# Antibody substitutions against a HicB-like antitoxin

The target is the HicB-like antitoxin of toxin-antitoxin system domain-containing protein.

Target sequence: MRRQLTAIIEKEDDGYVSFCPEYDIASQGDTVEEAHKNLQEALELFFETASPQEIQSRYHGEIYITRMDVAFG

Starting antibody Fv, with heavy (HC) and light (LC) chains each numbered sequentially: VH: QVQLVQSGAEVKKPGASVKVSCKASGYTSTSDSIHWVRQAPGQGLEWMGRISLNDGNTKYAPRLQDRVTMTRDTSTSTVYMELSSLRSEDTAVYYCARLDNYQFFYWGQGTTVTVSS VL: DVVMTQSPLSLPVTLGQPASISCKSSQSRSPLAQSRFLNWFQQRPGQSPRRLIYWNSSLDSGVPDRFSGSGSGTDFTLKISRVEAEDVGVYYCMQDLLGRMTFGQGTRLEIK

Modelled complex:
Amino acid sequence: MRRQLTAIIEKEDDGYVSFCPEYDIASQGDTVEEAHKNLQEALELFFETASPQEIQSRYHGEIYITRMDVAFG
Amino acid sequence: QVQLVQSGAEVKKPGASVKVSCKASGYTSTSDSIHWVRQAPGQGLEWMGRISLNDGNTKYAPRLQDRVTMTRDTSTSTVYMELSSLRSEDTAVYYCARLDNYQFFYWGQGTTVTVSS
Amino acid sequence: DVVMTQSPLSLPVTLGQPASISCKSSQSRSPLAQSRFLNWFQQRPGQSPRRLIYWNSSLDSGVPDRFSGSGSGTDFTLKISRVEAEDVGVYYCMQDLLGRMTFGQGTRLEIK
């Protein structure tokens, strides 16, 4: 089964953290590519091992990501 | 089942070195890291460093970086922690720990290292 | 260097009563990192540590649901809703971020 989920990746110190808002699962890595890969692995392991009840209870399905123009200084 | 089995207790004199092994058995992944954490008698947990199983990269605690070396032997699924220039303050139980994608965390049984004259 | 500071360092609790342990980070993290790599460990006398909580609030396998974790920013809390005799031990918070583990100094829980 395949499912598209959101990965948000942010620089932290000399590496990167990654986050899937739909399931509140996070990972990290030394590069963007590693942080993304590690997050994907964490999600795949979660779906492989978690109970149906845990999967349902962690799910946050209405997530919108957009860009805004903001006036500042 | 993943298990981490460490080498046996060591008694050393100040100025010597100690090398503790940590062998993973059961399922293992090269994307994981092995961390070393020590605990002096009656004290808390102190992180020493880690070695990446993927590429062998190491990160060490700044307090120990001049004296600690971590290596791996992928053919035997074993990592090693060597601490040199031992002092009495290095007397502790040394643990290896493995973090598998943040969902599983495994500790070794601990290795007692005693540094005395 | 990040420091994780626990309070109290000694926590005598009456059996059956709640307990609460605070952990504060010396450094604020980015929104994605600030709470998501926070863990809690229990170490019973003479044993290796055992993880109780990961990702700030997720119970590890086999951990009773009377344990809970919460927090945000730099302030984190471990709660035990009803302390049992088996809960005696030392509790540590730990942040695992970018290959480094930073432990709190520990909180000794004991039955008074």

All structures here are modeled, so every effect on binding is a prediction rather than a measurement.

## Histidine in place of HC Asn101, threonine in place of LC Phe37

With these substitutions in CDR-H3 and CDR-L1, the candidate ranks worse than the starting design, our initial reference. Originally, HC Asn101 rests against target Ala42, and LC Phe37 covers target Val17, Ala26 and Ser27. The candidate cannot be placed reliably on the target, so its contacts are unknown.

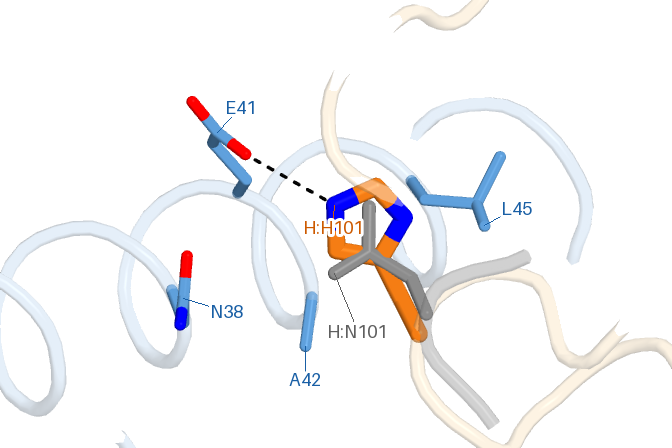
Histidine (orange) in place of HC Asn101 (gray), with target Asn38, Glu41, Ala42 and Leu45 in blue. In every panel, a dashed line is a polar contact in that particular model; a bond that most other predictions lack is treated as absent in the text.

## Tyrosine in place of LC Ala33

This CDR-L1 substitution is predicted to be neutral. Tyrosine keeps alanine's contact with target Val17 and reaches Phe19, but LC Leu32 loses target Ile8 and Glu10, and LC Ser30 loses a hydrogen bond to target Glu12. The larger ring seems to gain packing at its neighbors' expense.

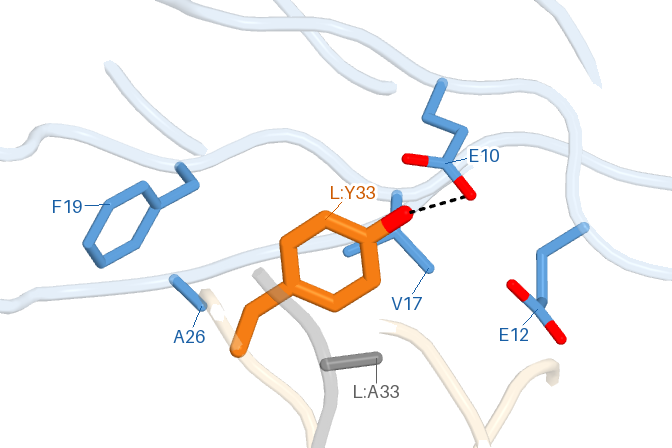
Tyrosine in place of LC Ala33 near target Val17 and Phe19, with the old binder overlaid on the new pose.

## Leucine in place of HC Gln103, tyrosine in place of HC Phe104

Predicted affinity holds steady with this CDR-H3 pair. Previously, the glutamine only grazes target Thr49 and the phenylalanine has no stable contact. Now leucine meets target Leu45 and Phe46, while tyrosine lies against Leu45 and hydrogen-bonds to Thr49. The contacts do not explain why covering more of this helix brings no benefit.

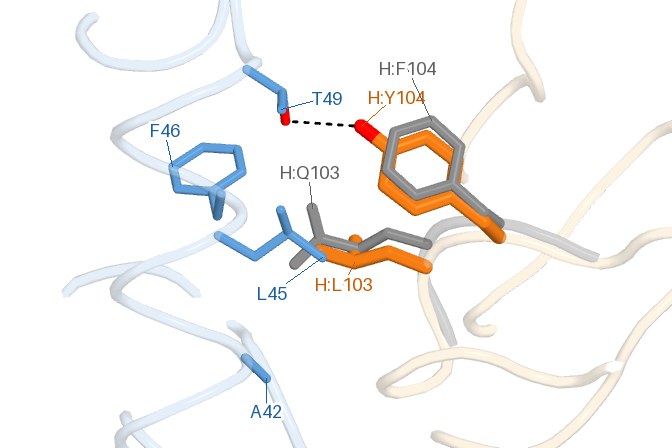
Leucine and tyrosine in place of HC Gln103 and Phe104, beside target Leu45, Phe46 and Thr49.

## Tyrosine in place of HC Phe104, phenylalanine in place of LC Leu32

This candidate ranks about level with the reference. The tyrosine again reaches target Leu45. In CDR-L1, phenylalanine retains leucine's contacts with target Ile8, Glu10 and Phe19 but gives up Ile9 and Val17. The salt bridge from HC Lys59 to target Asp30 also disappears, without an evident net cost.

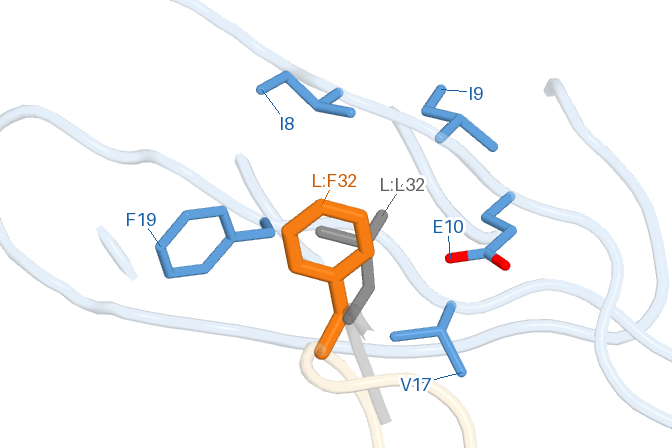
Phenylalanine in place of LC Leu32, with target Ile8, Ile9, Glu10, Val17 and Phe19.

## Serine in place of LC Phe37

Serine at this CDR-L1 position is predicted to be deleterious. The ring that covers target Val17, Ala26 and Ser27 is gone, and no dependable binding arrangement emerges. Together with the earlier threonine candidate, this suggests that a small polar side chain cannot replace the ring's packing against the target's strands.

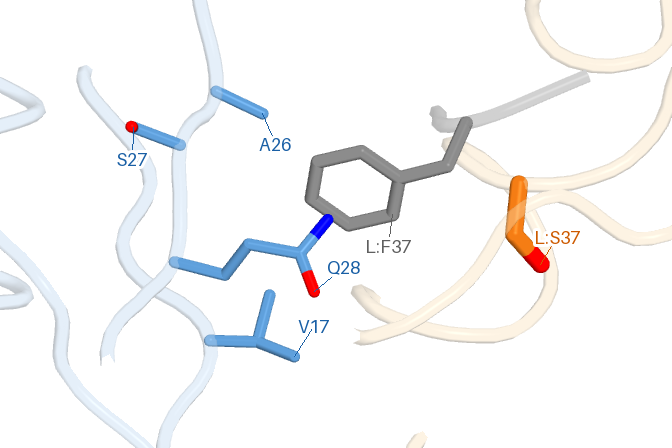
Serine in place of LC Phe37, with target Val17, Ala26, Ser27 and Gln28.

## Tyrosine in place of HC Phe104

On its own, this CDR-H3 substitution leaves predicted affinity essentially unchanged. Unlike phenylalanine, tyrosine settles against target Leu45 and hydrogen-bonds to Thr49. A hydroxyl must give up water to make such a bond, which may offset the gain.

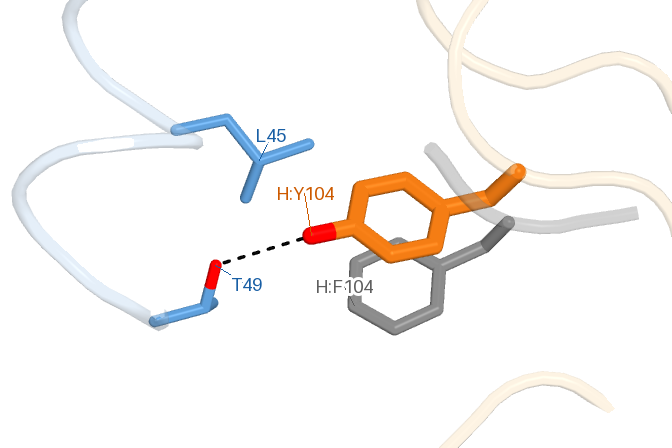
Tyrosine in place of HC Phe104, beside target Leu45 and Thr49.

## Isoleucine in place of LC Leu32, leucine in place of LC Arg36

Together, these CDR-L1 substitutions are predicted to be neutral. Isoleucine keeps target Glu10 and Phe19 and adds a backbone hydrogen bond to Glu10, but loses Ile8, Ile9 and Val17. Leucine exchanges arginine's salt bridge to target Asp24 for packing against Asp24 and Ile25. Nearby, LC Arg29 loses its salt bridges while LC Pro31 and Ala33 gain contacts, so packing may be compensating for lost charge pairing.

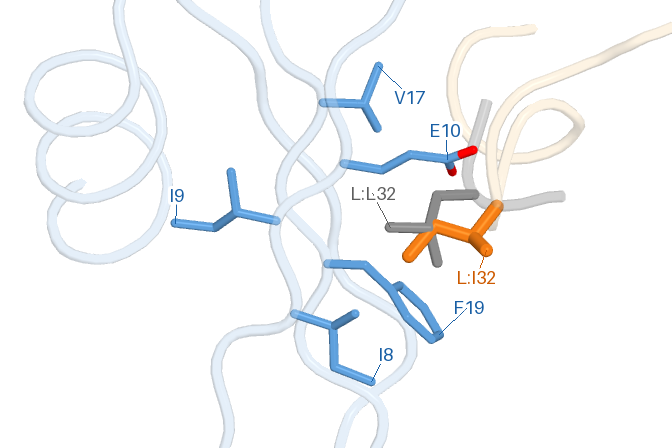
Isoleucine in place of LC Leu32, with target Ile8, Glu10, Val17 and Phe19.

## Lysine in place of HC Ser52, glutamine in place of HC Tyr102

This candidate is predicted to bind more tightly and becomes the reference. Neither original residue touches the target consistently. Lysine, in CDR-H2, now forms salt bridges with target Asp30 and Glu34. Glutamine, in CDR-H3, only brushes target Ala26 and Gln28, while neighboring HC Gln103 gains contact with target Ala42. Bringing positive charge to an acidic patch is the likelier explanation, though neither substitution is tested alone.

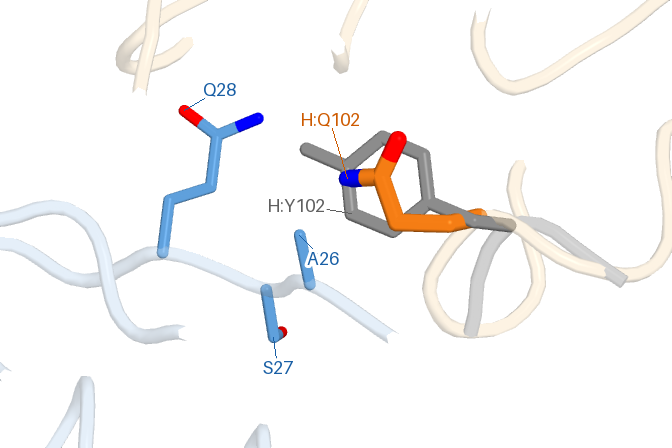
Glutamine in place of HC Tyr102, near target Ala26, Ser27 and Gln28.

## Phenylalanine in place of LC Leu32

Against the updated reference, this CDR-L1 substitution ranks about the same. The ring keeps target Ile8 and Phe19 but drops leucine's contacts with Glu10 and Val17. This largely hydrophobic patch appears to accept several nonpolar shapes.

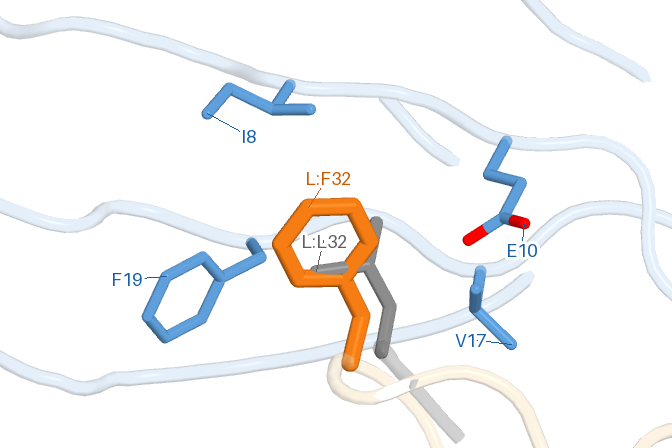
Phenylalanine in place of LC Leu32, beside target Ile8, Glu10, Val17 and Phe19.

## Histidine in place of LC Phe37

Predicted affinity falls with histidine at this CDR-L1 site. It keeps phenylalanine's contacts with the polar target residues Ser27 and Gln28 but loses the nonpolar Val17 and Ala26. LC Leu32 also parts from target Val17. A smaller, more polar ring probably suits the hydrophobic side of this site poorly.

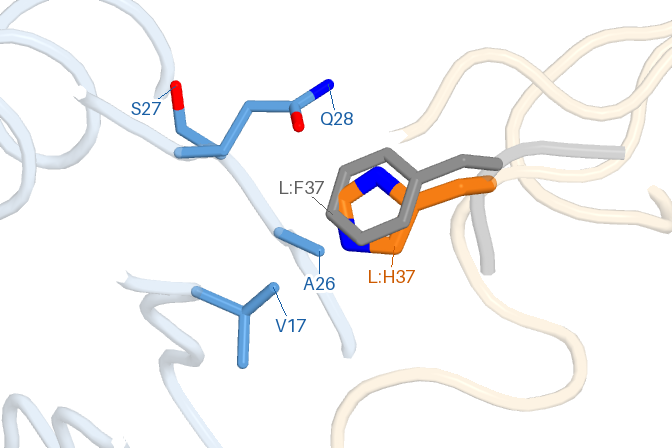
Histidine in place of LC Phe37, with target Val17, Ala26, Ser27 and Gln28.

## Alanine in place of LC Trp55, tyrosine in place of LC Leu97

The candidate ranks far better, and both substitutions join the reference. In CDR-L2, alanine gives up tryptophan's packing against target Ile25 and Arg58. In CDR-L3, leucine skims target Glu12, Val17 and Gln28, and tyrosine touches Glu12, Asp13 and Gln28 just as lightly.

These direct contacts do not explain so large a gain. Elsewhere, however, LC Arg29 gains a hydrogen bond to target Gln28, and LC Leu32 a backbone hydrogen bond to target Glu10. The pair may let CDR-L1 seat better, but their contributions cannot be separated.

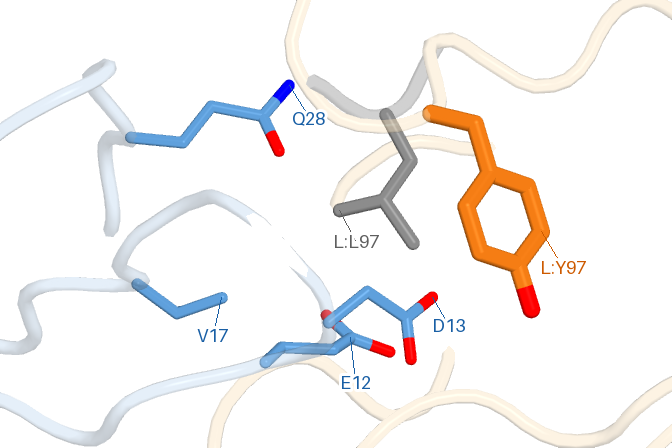
Tyrosine in place of LC Leu97, near target Glu12, Asp13, Val17 and Gln28.

## Asparagine in place of LC Pro31, arginine in place of LC Leu32

With this CDR-L1 pair, the antibody is predicted to bind more weakly. Asparagine hydrogen-bonds to target Glu10, which proline hardly reaches. Arginine, however, retains only target Phe19, losing leucine's packing along Ile8, Ile9 and Glu10 and its backbone hydrogen bond. A charge on this hydrophobic patch could be responsible, as could the loss of proline's rigidity.

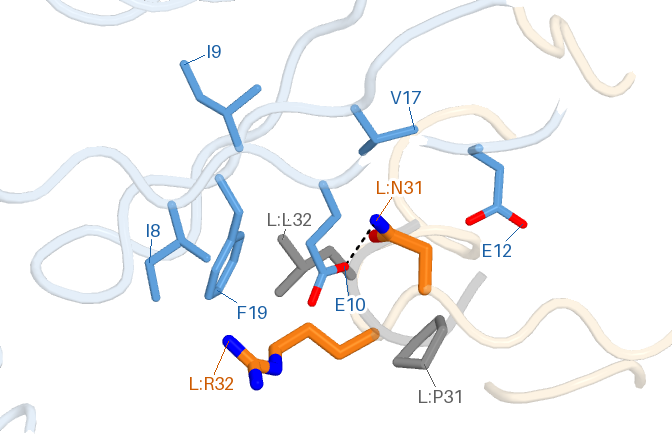
Asparagine and arginine in place of LC Pro31 and Leu32, with target Ile8, Ile9, Glu10 and Phe19.

## Lysine in place of HC Arg50, serine in place of LC Arg29

This combination is predicted to be deleterious. In CDR-H2, arginine's salt bridge to target Asp30 dwindles to a marginal contact with lysine. In CDR-L1, serine loses both the salt bridge to target Glu12 and the hydrogen bond to Gln28. Arginine's long reach toward acidic partners may matter at either site or both.

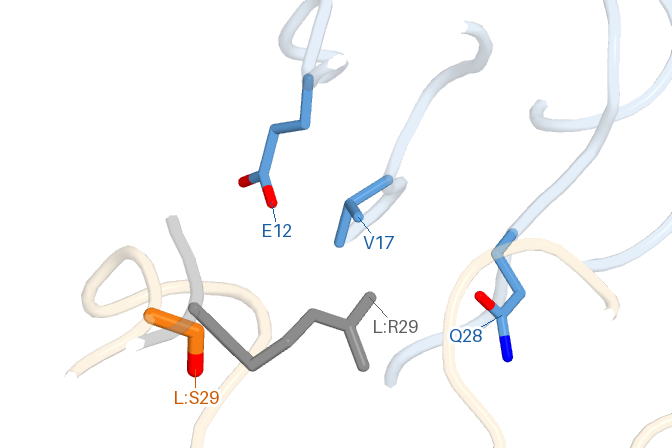
Serine in place of LC Arg29, with target Glu12, Val17 and Gln28.

## Valine in place of HC Asp100

Predicted affinity rises with this CDR-H3 substitution, which is carried into the reference. Both residues merely graze target Leu45. Elsewhere, HC Thr30 gains a hydrogen bond to target Asn38, and HC Phe104 loses contact with target Leu45. The contacts offer no clear explanation, though removing a negative charge near an acidic target may help.

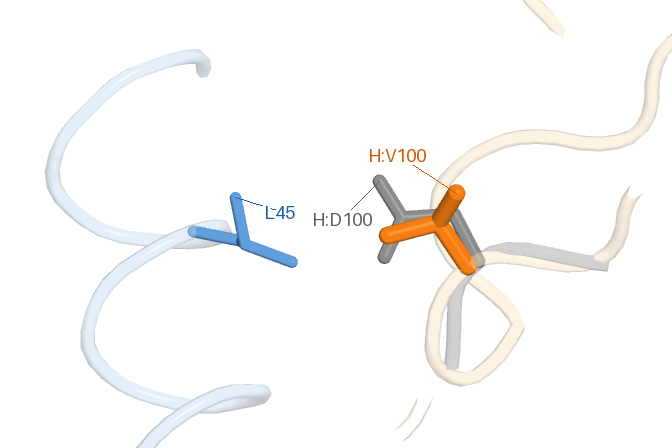
Valine in place of HC Asp100, near target Leu45.

## Tyrosine in place of LC Phe37

This CDR-L1 candidate ranks far worse than the reference. Tyrosine gains a hydrogen bond to the backbone of target Ser27 but loses Ala26. LC Arg29 also loses its hydrogen bond to target Gln28, and LC Leu98 its packing there. Accommodating the hydroxyl may disturb the surrounding interface, consistent with a site that prefers a wholly nonpolar ring.

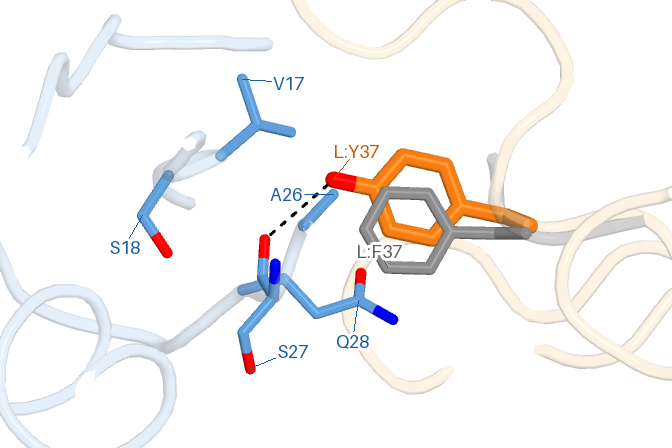
Tyrosine in place of LC Phe37, with target Val17, Ala26, Ser27 and Gln28.

## Leucine in place of LC Asp96

With leucine at this CDR-L3 position, the candidate is predicted to bind more weakly. The backbone hydrogen bond to target Gln28 survives, but aspartate's side-chain bond is lost, and LC Arg29 lets go of target Glu12 and Gln28. The aspartate probably supports a polar network that leucine cannot join.

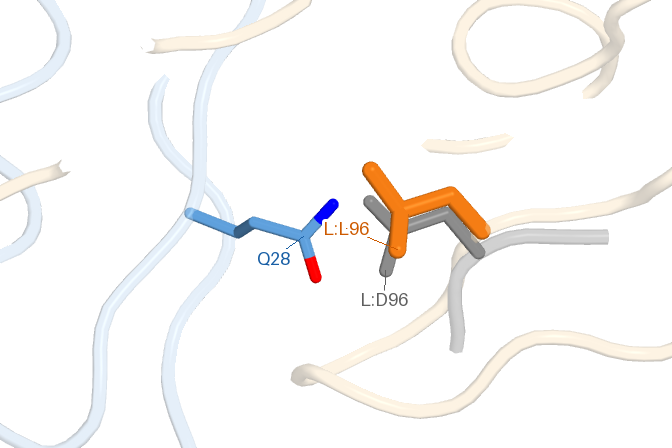
Leucine in place of LC Asp96, beside target Gln28.

## The resulting design

The best design ranks far better than the start. It carries lysine in place of HC Ser52, valine in place of HC Asp100, glutamine in place of HC Tyr102, alanine in place of LC Trp55 and tyrosine in place of LC Leu97. Its interface is modeled with confidence, and here LC Tyr97 hydrogen-bonds to target Asp13.

Final sequence: VH: QVQLVQSGAEVKKPGASVKVSCKASGYTSTSDSIHWVRQAPGQGLEWMGRIKLNDGNTKYAPRLQDRVTMTRDTSTSTVYMELSSLRSEDTAVYYCARLVNQQFFYWGQGTTVTVSS VL: DVVMTQSPLSLPVTLGQPASISCKSSQSRSPLAQSRFLNWFQQRPGQSPRRLIYANSSLDSGVPDRFSGSGSGTDFTLKISRVEAEDVGVYYCMQDYLGRMTFGQGTRLEIK

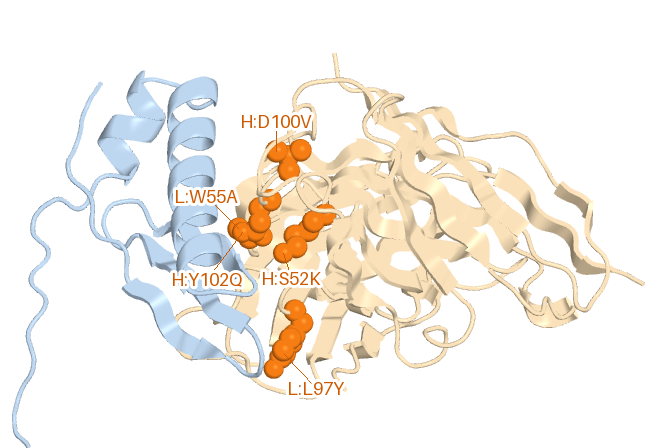
The final complex, with the target pale blue, the binder pale orange and side chains that differ from the start as orange spheres.

## What this target wants from a binder

The predictions favor nonpolar packing against the target's strands. Phenylalanine at LC 37, over target Val17 and Ala26, is the clearest preference: serine, histidine and especially tyrosine all rank worse. LC 32, beside target Ile8 and Phe19, is more forgiving, with leucine, phenylalanine and isoleucine candidates ranking alike.

Around that core, the models favor positive charge facing acidic residues: HC Arg50, Lys52 and Lys59 at the patch formed by target Asp30 and Glu34, and LC Arg29 at target Glu12. They also favor keeping LC Asp96 as a hydrogen-bonding partner for target Gln28. Valine at HC 100 and the pairing of LC Ala55 with Tyr97 are preferred for less evident reasons.

Extra contacts from HC 103 and 104 to the target helix around Leu45 bring no predicted gain. The changes to avoid, by these predictions, are those that put polar groups into the CDR-L1 hydrophobic core or dismantle the network around target Gln28.